A minibinder against a zinc-binding protein from Pseudonocardia

The target was an RRQRL motif-containing zinc-binding protein from Pseudonocardia, possibly a single domain of it.

Target sequence: MSAPRPAPRSAVRLWDGRMWPCAGRYAGVPVFRYGWAPSGLFTVRQLAALGLRPAGQDVAGWLVWGPANRPRWAYLFRLDLAAPKRPMTRARWVAIERCNAAQRICPSCGEDAGYRIPRSLGECTECAESTRGPRYAADGEEWAA

The binder was a helical miniprotein of 78 residues.

Starting sequence: SLSVDEAMREIVRQFREEAARQGFPPEVIERHAAAIARSRMLRSMVADFLREAYSPEEQREFIRNLVEKFIEKLRLAQ

The predicted pose of the binder on its target:
Amino acid sequence: MSAPRPAPRSAVRLWDGRMWPCAGRYAGVPVFRYGWAPSGLFTVRQLAALGLRPAGQDVAGWLVWGPANRPRWAYLFRLDLAAPKRPMTRARWVAIERCNAAQRICPSCGEDAGYRIPRSLGECTECAESTRGPRYAADGEEWAA
Amino acid sequence: SLSVDEAMREIVRQFREEAARQGFPPEVIERHAAAIARSRMLRSMVADFLREAYSPEEQREFIRNLVEKFIEKLRLAQ
Repeated sequence: MSAPRPAPRSAVRLWDGRMWPCAGRYAGVPVFRYGWAPSGLFTVRQLAALGLRPAGQDVAGWLVWGPANRPRWAYLFRLDLAAPKRPMTRARWVAIERCNAAQRICPSCGEDAGYRIPRSLGECTECAESTRGPRYAADGEEWAA
Repeated sequence: SLSVDEAMREIVRQFREEAARQGFPPEVIERHAAAIARSRMLRSMVADFLREAYSPEEQREFIRNLVEKFIEKLRLAQ
């Protein structure tokens, strides 16, 4: 029995056969320095700028940059496995708007405040002022407005 | 075996040949070739690669792929 050949740390064979430099591996996935990610690998942000999403593929690489004591990194995904973003359908828009609208409903008066109810108040500013105006003391909890 | 200096010279040589074949102006080619030749990061990556037990065919593939990267970078700069 012979010792296994050491795993290459400085290069990787990509899905398309390219032998490409890398800065090592993390969790079995190659690491690339900024500016040295191979063509065809993109971050989520880069894919989104092209109208694409990773579509559930495995991470194909890591992009690393920044100072050694505070490294920044991002996942890299294959462009050829990416899928178009889902279009905003009417049903999806309605669902999102219903979620946003619920956050605007004052639990005290039941009205749509036109803004998200502040967590610190727990009710719209109009209700908070009405409830606390004549009844609150100067040393009480301050109105969040 | 291929030394780091030999590999760097080969990368620059292949870049010049391919860039000339694709019709880039000579002054542009030489500016980019000089930048490749001076790159400490590239030299470090080449050195790391050559320290490992890669075959001569893998070494040729590695060099070819780097040249293609630099040609594409040159195209995008135009």

The site on the target comprised strand residues Ala11, Arg13 and Gly17 to Pro21, flanked by loops bearing Arg5, Pro8 to Ser10, Gly35 and Trp36. The binder faced it with its third and fourth helices and the loop between them. All structures and effects on binding described here were predicted by computer, and none was measured. Each variant was compared with the reference, the best design up to that point.

The first variant, Glu61Ser in the fourth helix, came out ahead in the prediction. The glutamate had formed a salt bridge with target Arg13, whereas the serine lay against target Met19 and hydrogen-bonded to its backbone. Binder Glu57 took up the bridge, and binder Glu52 and Tyr54 gained backbone hydrogen bonds to target Ser10 and Ala11, although Met41 and Phe49 of the binder lost some contact. A short polar side chain probably let the helix settle against the strand. This variant became the reference.

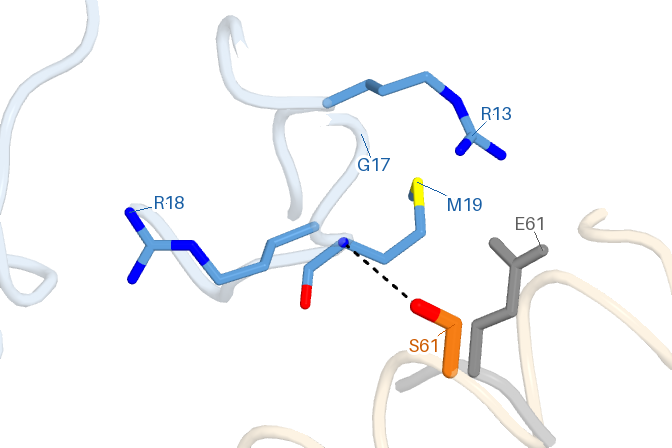
Glu61Ser near target Arg13 and Met19, with the old side chain gray, the new one orange and the target's residues blue. Here and below, any dashes link polar atoms that lie close in one sampled model; a bond that most other predictions lack is treated as absent in the text.

Phe62Met, at the next position, ranked lower. The phenylalanine had covered target Ala11, Met19, Trp20 and Pro21, and methionine kept all but Ala11. A flexible chain apparently filled this hydrophobic patch less well than a flat ring.

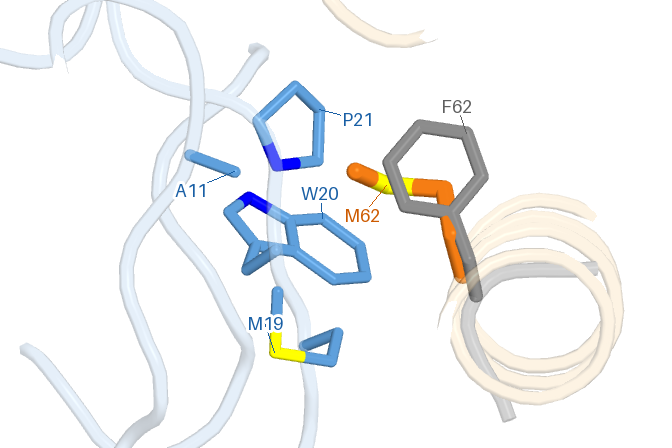
Phe62Met with target Ala11, Met19, Trp20 and Pro21.

With Phe49Leu and Asn65Val together, predicted affinity fell steeply, and the model could not place the binder reliably. Phe49, in the third helix, had touched target Ala11. Asn65, in the fourth, had lain against target Arg18 and Trp20 and hydrogen-bonded to the Met19 backbone. A valine side chain cannot make that bond, but the loss of the ring at 49 may also have mattered.

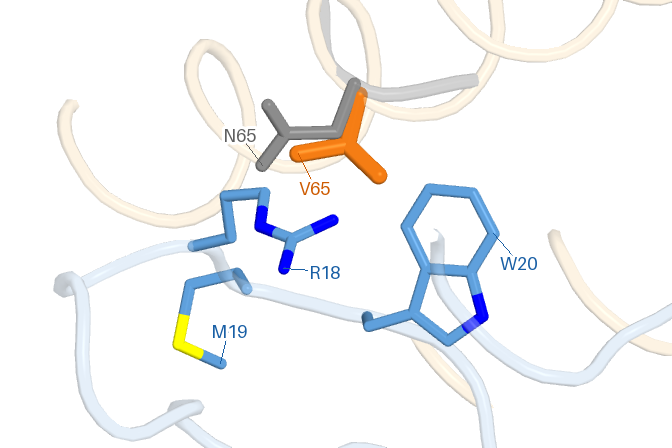
Asn65Val placed on the reference pose, near target Arg18, Met19 and Trp20.

Leu66His was much less likely to bind, by the model, and gave no dependable complex. The leucine, on the fourth helix, had rested against target Pro21 and Trp36. A polar imidazole was presumably a poor match for these nonpolar rings.

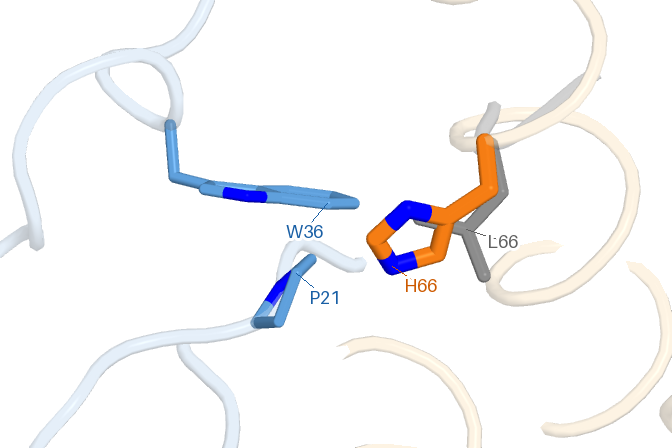
Leu66His placed on the reference pose, near target Pro21 and Trp36.

Tyr54Lys, in the connecting loop, came out far behind in the prediction, with the binder's position uncertain. The tyrosine had both touched target Ala11 and Met19 and hydrogen-bonded to the Ala11 backbone. Lysine offered no ring, and its positive charge may have been unwelcome at an arginine-rich site.

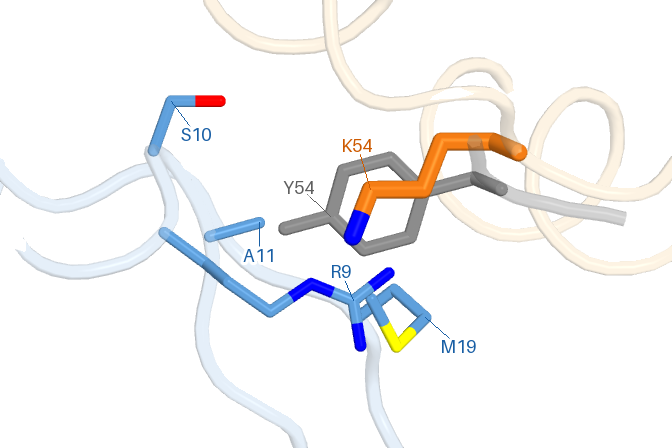
Tyr54Lys placed on the reference pose, near target Ser10, Ala11 and Met19.

The pairing of Ser61Tyr and Phe62Trp ranked far lower and yielded no trustworthy arrangement. Both changes enlarged side chains that already met target Met19, and the first removed the serine bonded to its backbone. Crowding was a plausible cause, though it could not be assigned to either change.

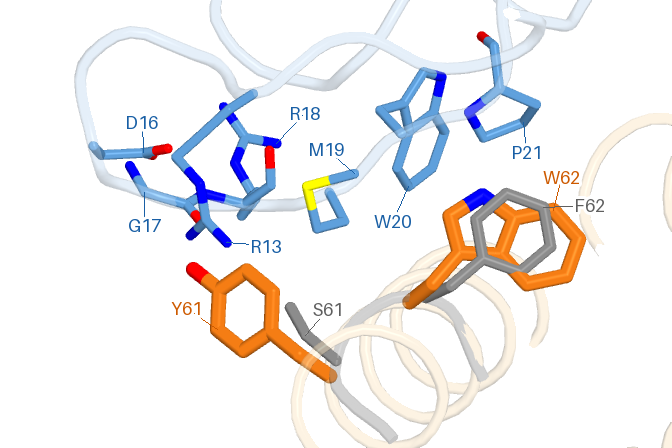
Ser61Tyr and Phe62Trp placed on the reference pose, near target Arg13 and Gly17 to Pro21.

Predicted affinity fell with Met45Val in the third helix. Methionine had spanned target Pro21 and Trp36, while the shorter valine reached only Pro21. Binder Tyr54 also lost its hold on target Ala11, and binder Glu57 its bridge to Arg13, suggesting that insufficient reach here shifted the wider interface.

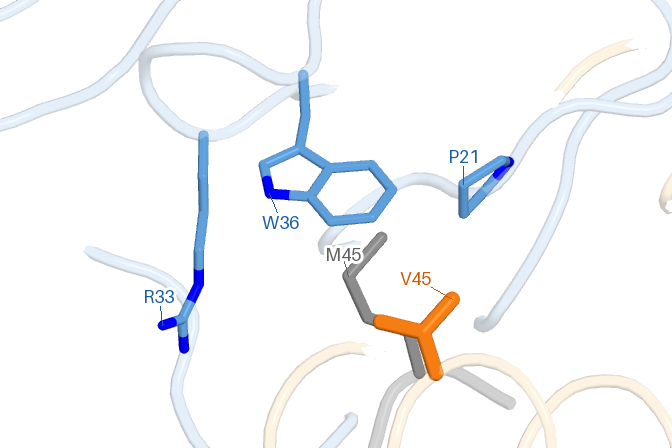
Met45Val with target Pro21, Arg33 and Trp36.

Tyr54Lys combined with Phe62Tyr was far less likely to bind, by the model, and its docking was unresolved. The ring and hydrogen bond of Tyr54 at target Ala11 were again removed. Because that change had been so costly alone, the pair said little about position 62.

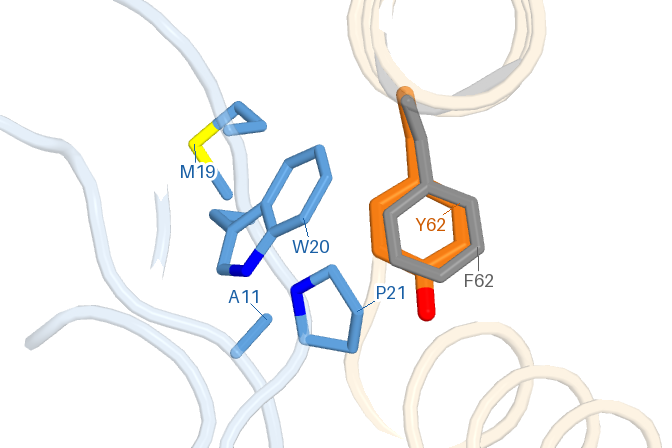
Phe62Tyr, from the paired variant, with target Ala11, Met19, Trp20 and Pro21.

Phe62Tyr by itself ranked higher and became the reference. The ring still met target Ala11, Trp20 and Pro21, but no longer Met19. No hydrogen bond to the target appeared for the added hydroxyl, so the contacts did not explain the gain. The lysine had evidently masked a favorable change in the previous variant.

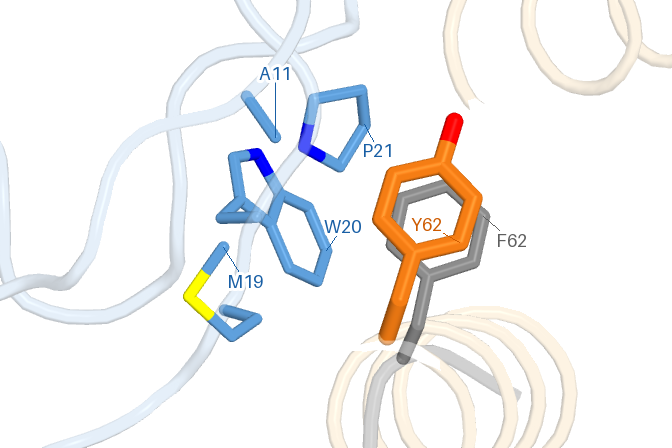
Phe62Tyr with target Ala11, Met19, Trp20 and Pro21.

Asp48Asn with Glu57Gln came out behind in the prediction. Binder position 48 only grazed target Ser10 before and after, but the neutral Gln57 lost the salt bridge to target Arg13. Binder Glu58 picked up that bridge, while binder Glu52 lost a hydrogen bond to the Arg9 backbone. Removing negative charge beside a basic surface may have been the cost, though neither change was tried alone.

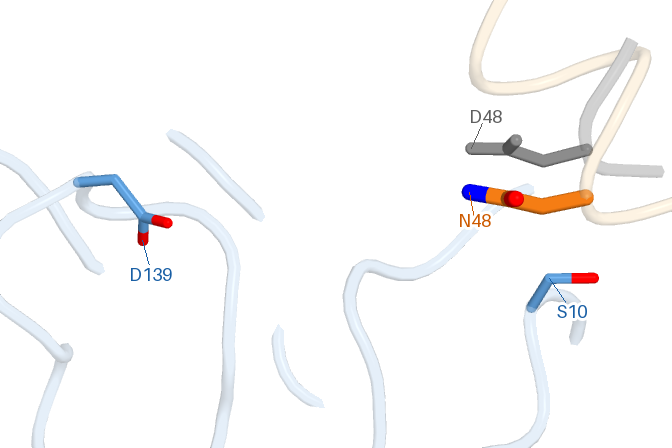
Asp48Asn with target Ser10 and Asp139.

Met41Leu with Tyr62Arg ranked much lower, leaving no credible model of the complex. Binder Met41 had touched target Trp36, and Tyr62 had covered target Ala11, Trp20 and Pro21. Putting a charge into that hydrophobic patch seemed the likelier problem, but the leucine could have contributed.

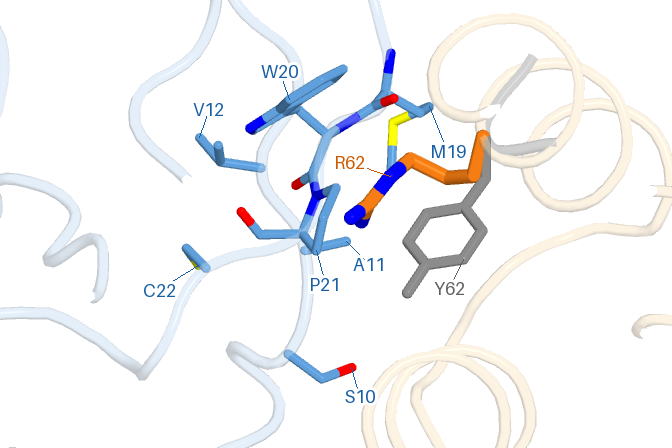
Tyr62Arg placed on the reference pose, near target Ala11, Met19, Trp20 and Pro21.

Phe70Val, farther along the fourth helix, lowered predicted affinity. The phenylalanine had reached target Trp36, whereas valine made no lasting contact. Binder Leu42 came against Trp36 and binder Lys69 hydrogen-bonded to the target's Ala37 backbone, but these gains apparently did not compensate for the ring.

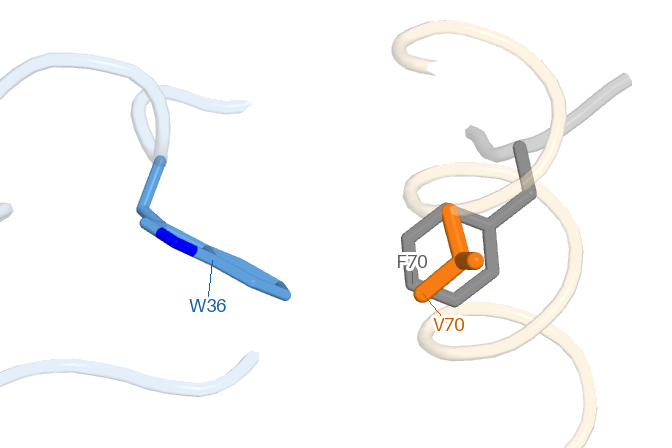
Phe70Val with target Trp36.

Glu58Met with Asn65Met came out far behind in the prediction, and no binding mode was well supported. Binder Glu58 had lain against target Met19, and Asn65 had bonded to the backbone of that same residue. The pair removed an acid near target Arg13 and a polar partner for the strand, and either loss could have been responsible.

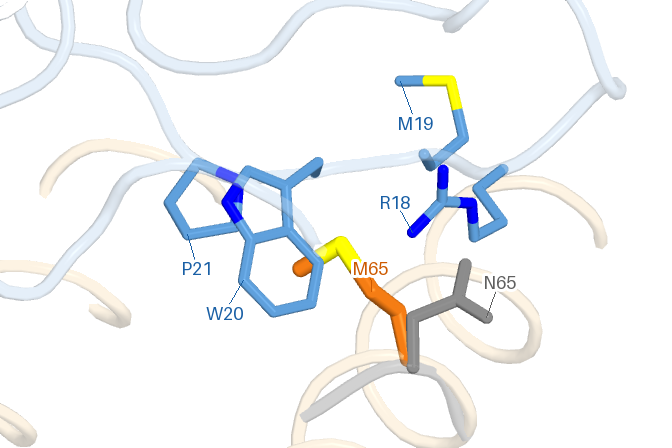
Asn65Met placed on the reference pose, near target Arg18 to Pro21.

Ala35Arg, in the second helix, left the ranking essentially unchanged. Neither side chain engaged the target steadily, which probably explained the tolerance. Binder Glu58 gained a salt bridge to target Arg13 without evident benefit, and the change was not kept.

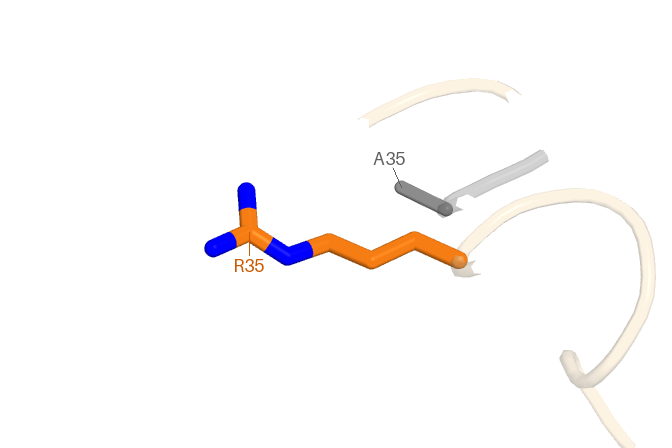
Ala35Arg, with no target residue close enough to be drawn.

Phe49Trp made the binder much less likely to bind, by the model, and left its placement in doubt. The phenylalanine had sat against target Ala11. Indole is aromatic too, but it was probably too large for the space between the third helix and the strand.

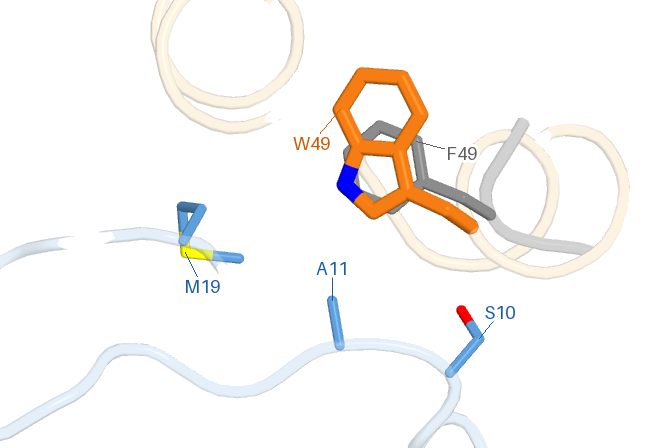
Phe49Trp placed on the reference pose, near target Ser10, Ala11 and Met19.

Predicted affinity dropped sharply for Glu58Gln with Ser61Tyr, which gave no convincing complex. Both original residues had touched target Met19, the serine also bonding to its backbone. This second poor result involving Tyr61 was consistent with a shortage of room, although the charge lost at 58 was another possible cause.

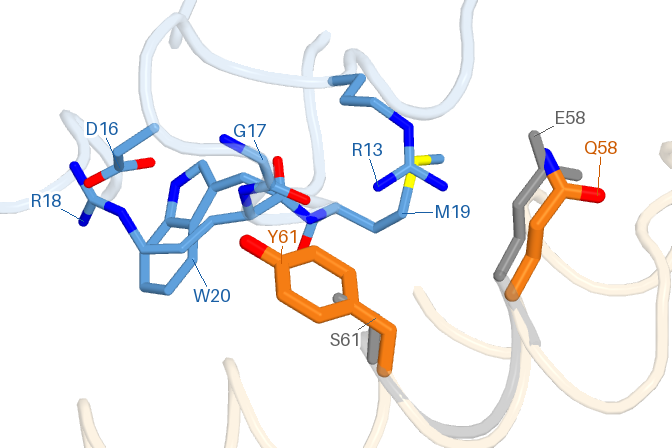
Glu58Gln and Ser61Tyr placed on the reference pose, near target Arg13 and Gly17 to Trp20.

Glu52Asp with Asn65Ser came out ahead in the prediction, and both changes passed into the reference. Like the glutamate, Asp52 touched target Pro8 and hydrogen-bonded to the Arg9 and Ser10 backbone and the Ser10 side chain. Ser65 kept the bond to the target's Met19 backbone and the contact with Trp20 but gave up Arg18, while binder Tyr62 lost touch with Trp20. Shorter side chains may have made the same bonds with less flexibility to surrender, but their separate shares were unknown.

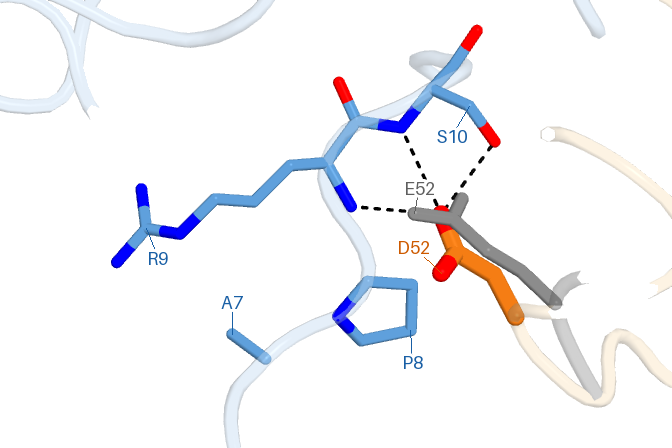
Glu52Asp with target Pro8, Arg9 and Ser10.

Ser39Met with Met45Phe finished about level in the prediction and was not retained. Met39, in a binder loop, newly reached target Trp36, and Phe45 spanned target Pro21 and Trp36 as methionine had. Position 45 thus seemed to accept another large hydrophobic residue, though the extra contacts brought no net advantage.

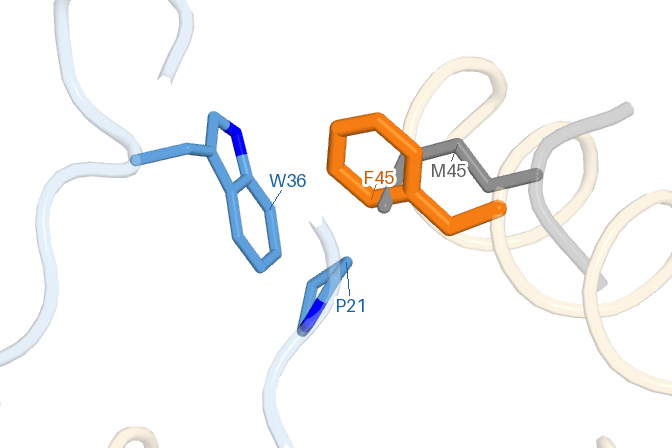
Met45Phe with target Pro21 and Trp36.

Ala53Tyr with Ser65Met ranked far lower. In the connecting loop, Tyr53 lay against target Arg5, which alanine had only brushed. Met65 touched target Arg18 and Trp20 but lost the hydrogen bond to the Met19 backbone, and the Arg13 bridge passed from binder Glu57 to Glu58. Every variant with a nonpolar residue at 65 had fared badly, which pointed to that bond, although each also carried a second change.

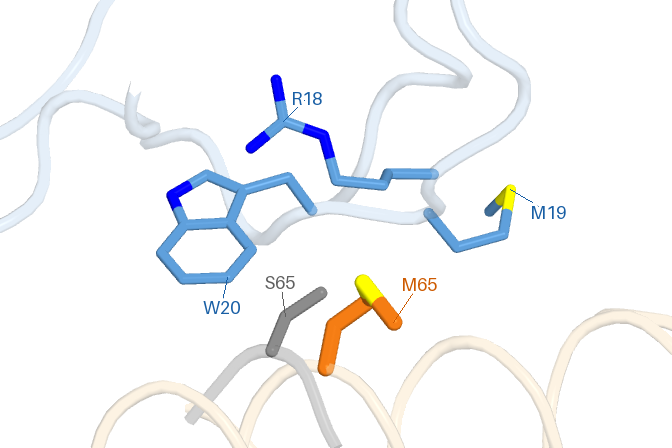
Ser65Met with target Arg18, Met19 and Trp20.

The best design overall carried Glu52Asp, Glu61Ser, Phe62Tyr and Asn65Ser. It ranked far higher than the starting design, and its interface was predicted with confidence.

Final sequence: SLSVDEAMREIVRQFREEAARQGFPPEVIERHAAAIARSRMLRSMVADFLRDAYSPEEQRSYIRSLVEKFIEKLRLAQ

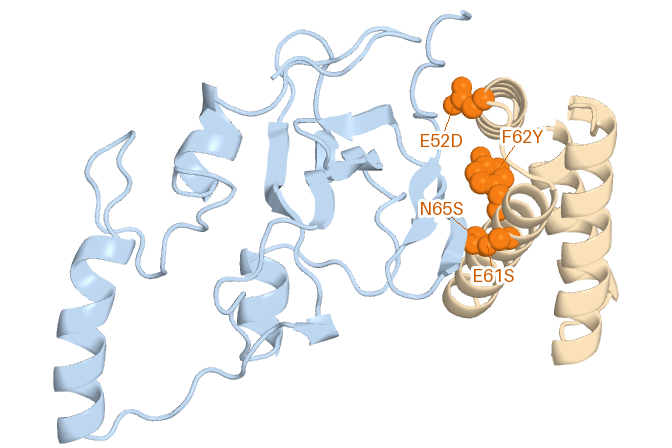
The final complex, with the target pale blue, the binder pale orange and the side chains that differ from the start as orange spheres.

Taken together, the predictions favored a binder that met the target's exposed backbone with short polar groups and covered its hydrophobic patches with closely fitted side chains. Serines at binder positions 61 and 65 bonded to the Met19 backbone, Asp52 held the loop at Arg9 and Ser10, and Glu57 paired with Arg13. Around target Ala11, the preferred residues were phenylalanine at 49 and tyrosine at 54 and 62. Target Pro21 and Trp36 called for a large hydrophobic residue at 45 and leucine at 66, with Phe70 also worth keeping and Met41 and Lys69 lying against Trp36.

The predictions disfavored lysine at 54, histidine at 66, tryptophan at 49, methionine at 62 and shortening to valine at 45 or 70. On the weaker evidence of paired changes, they also argued against bulk at 61, tryptophan or arginine at 62, nonpolar residues at 65 and removal of the acids facing this arginine-rich site.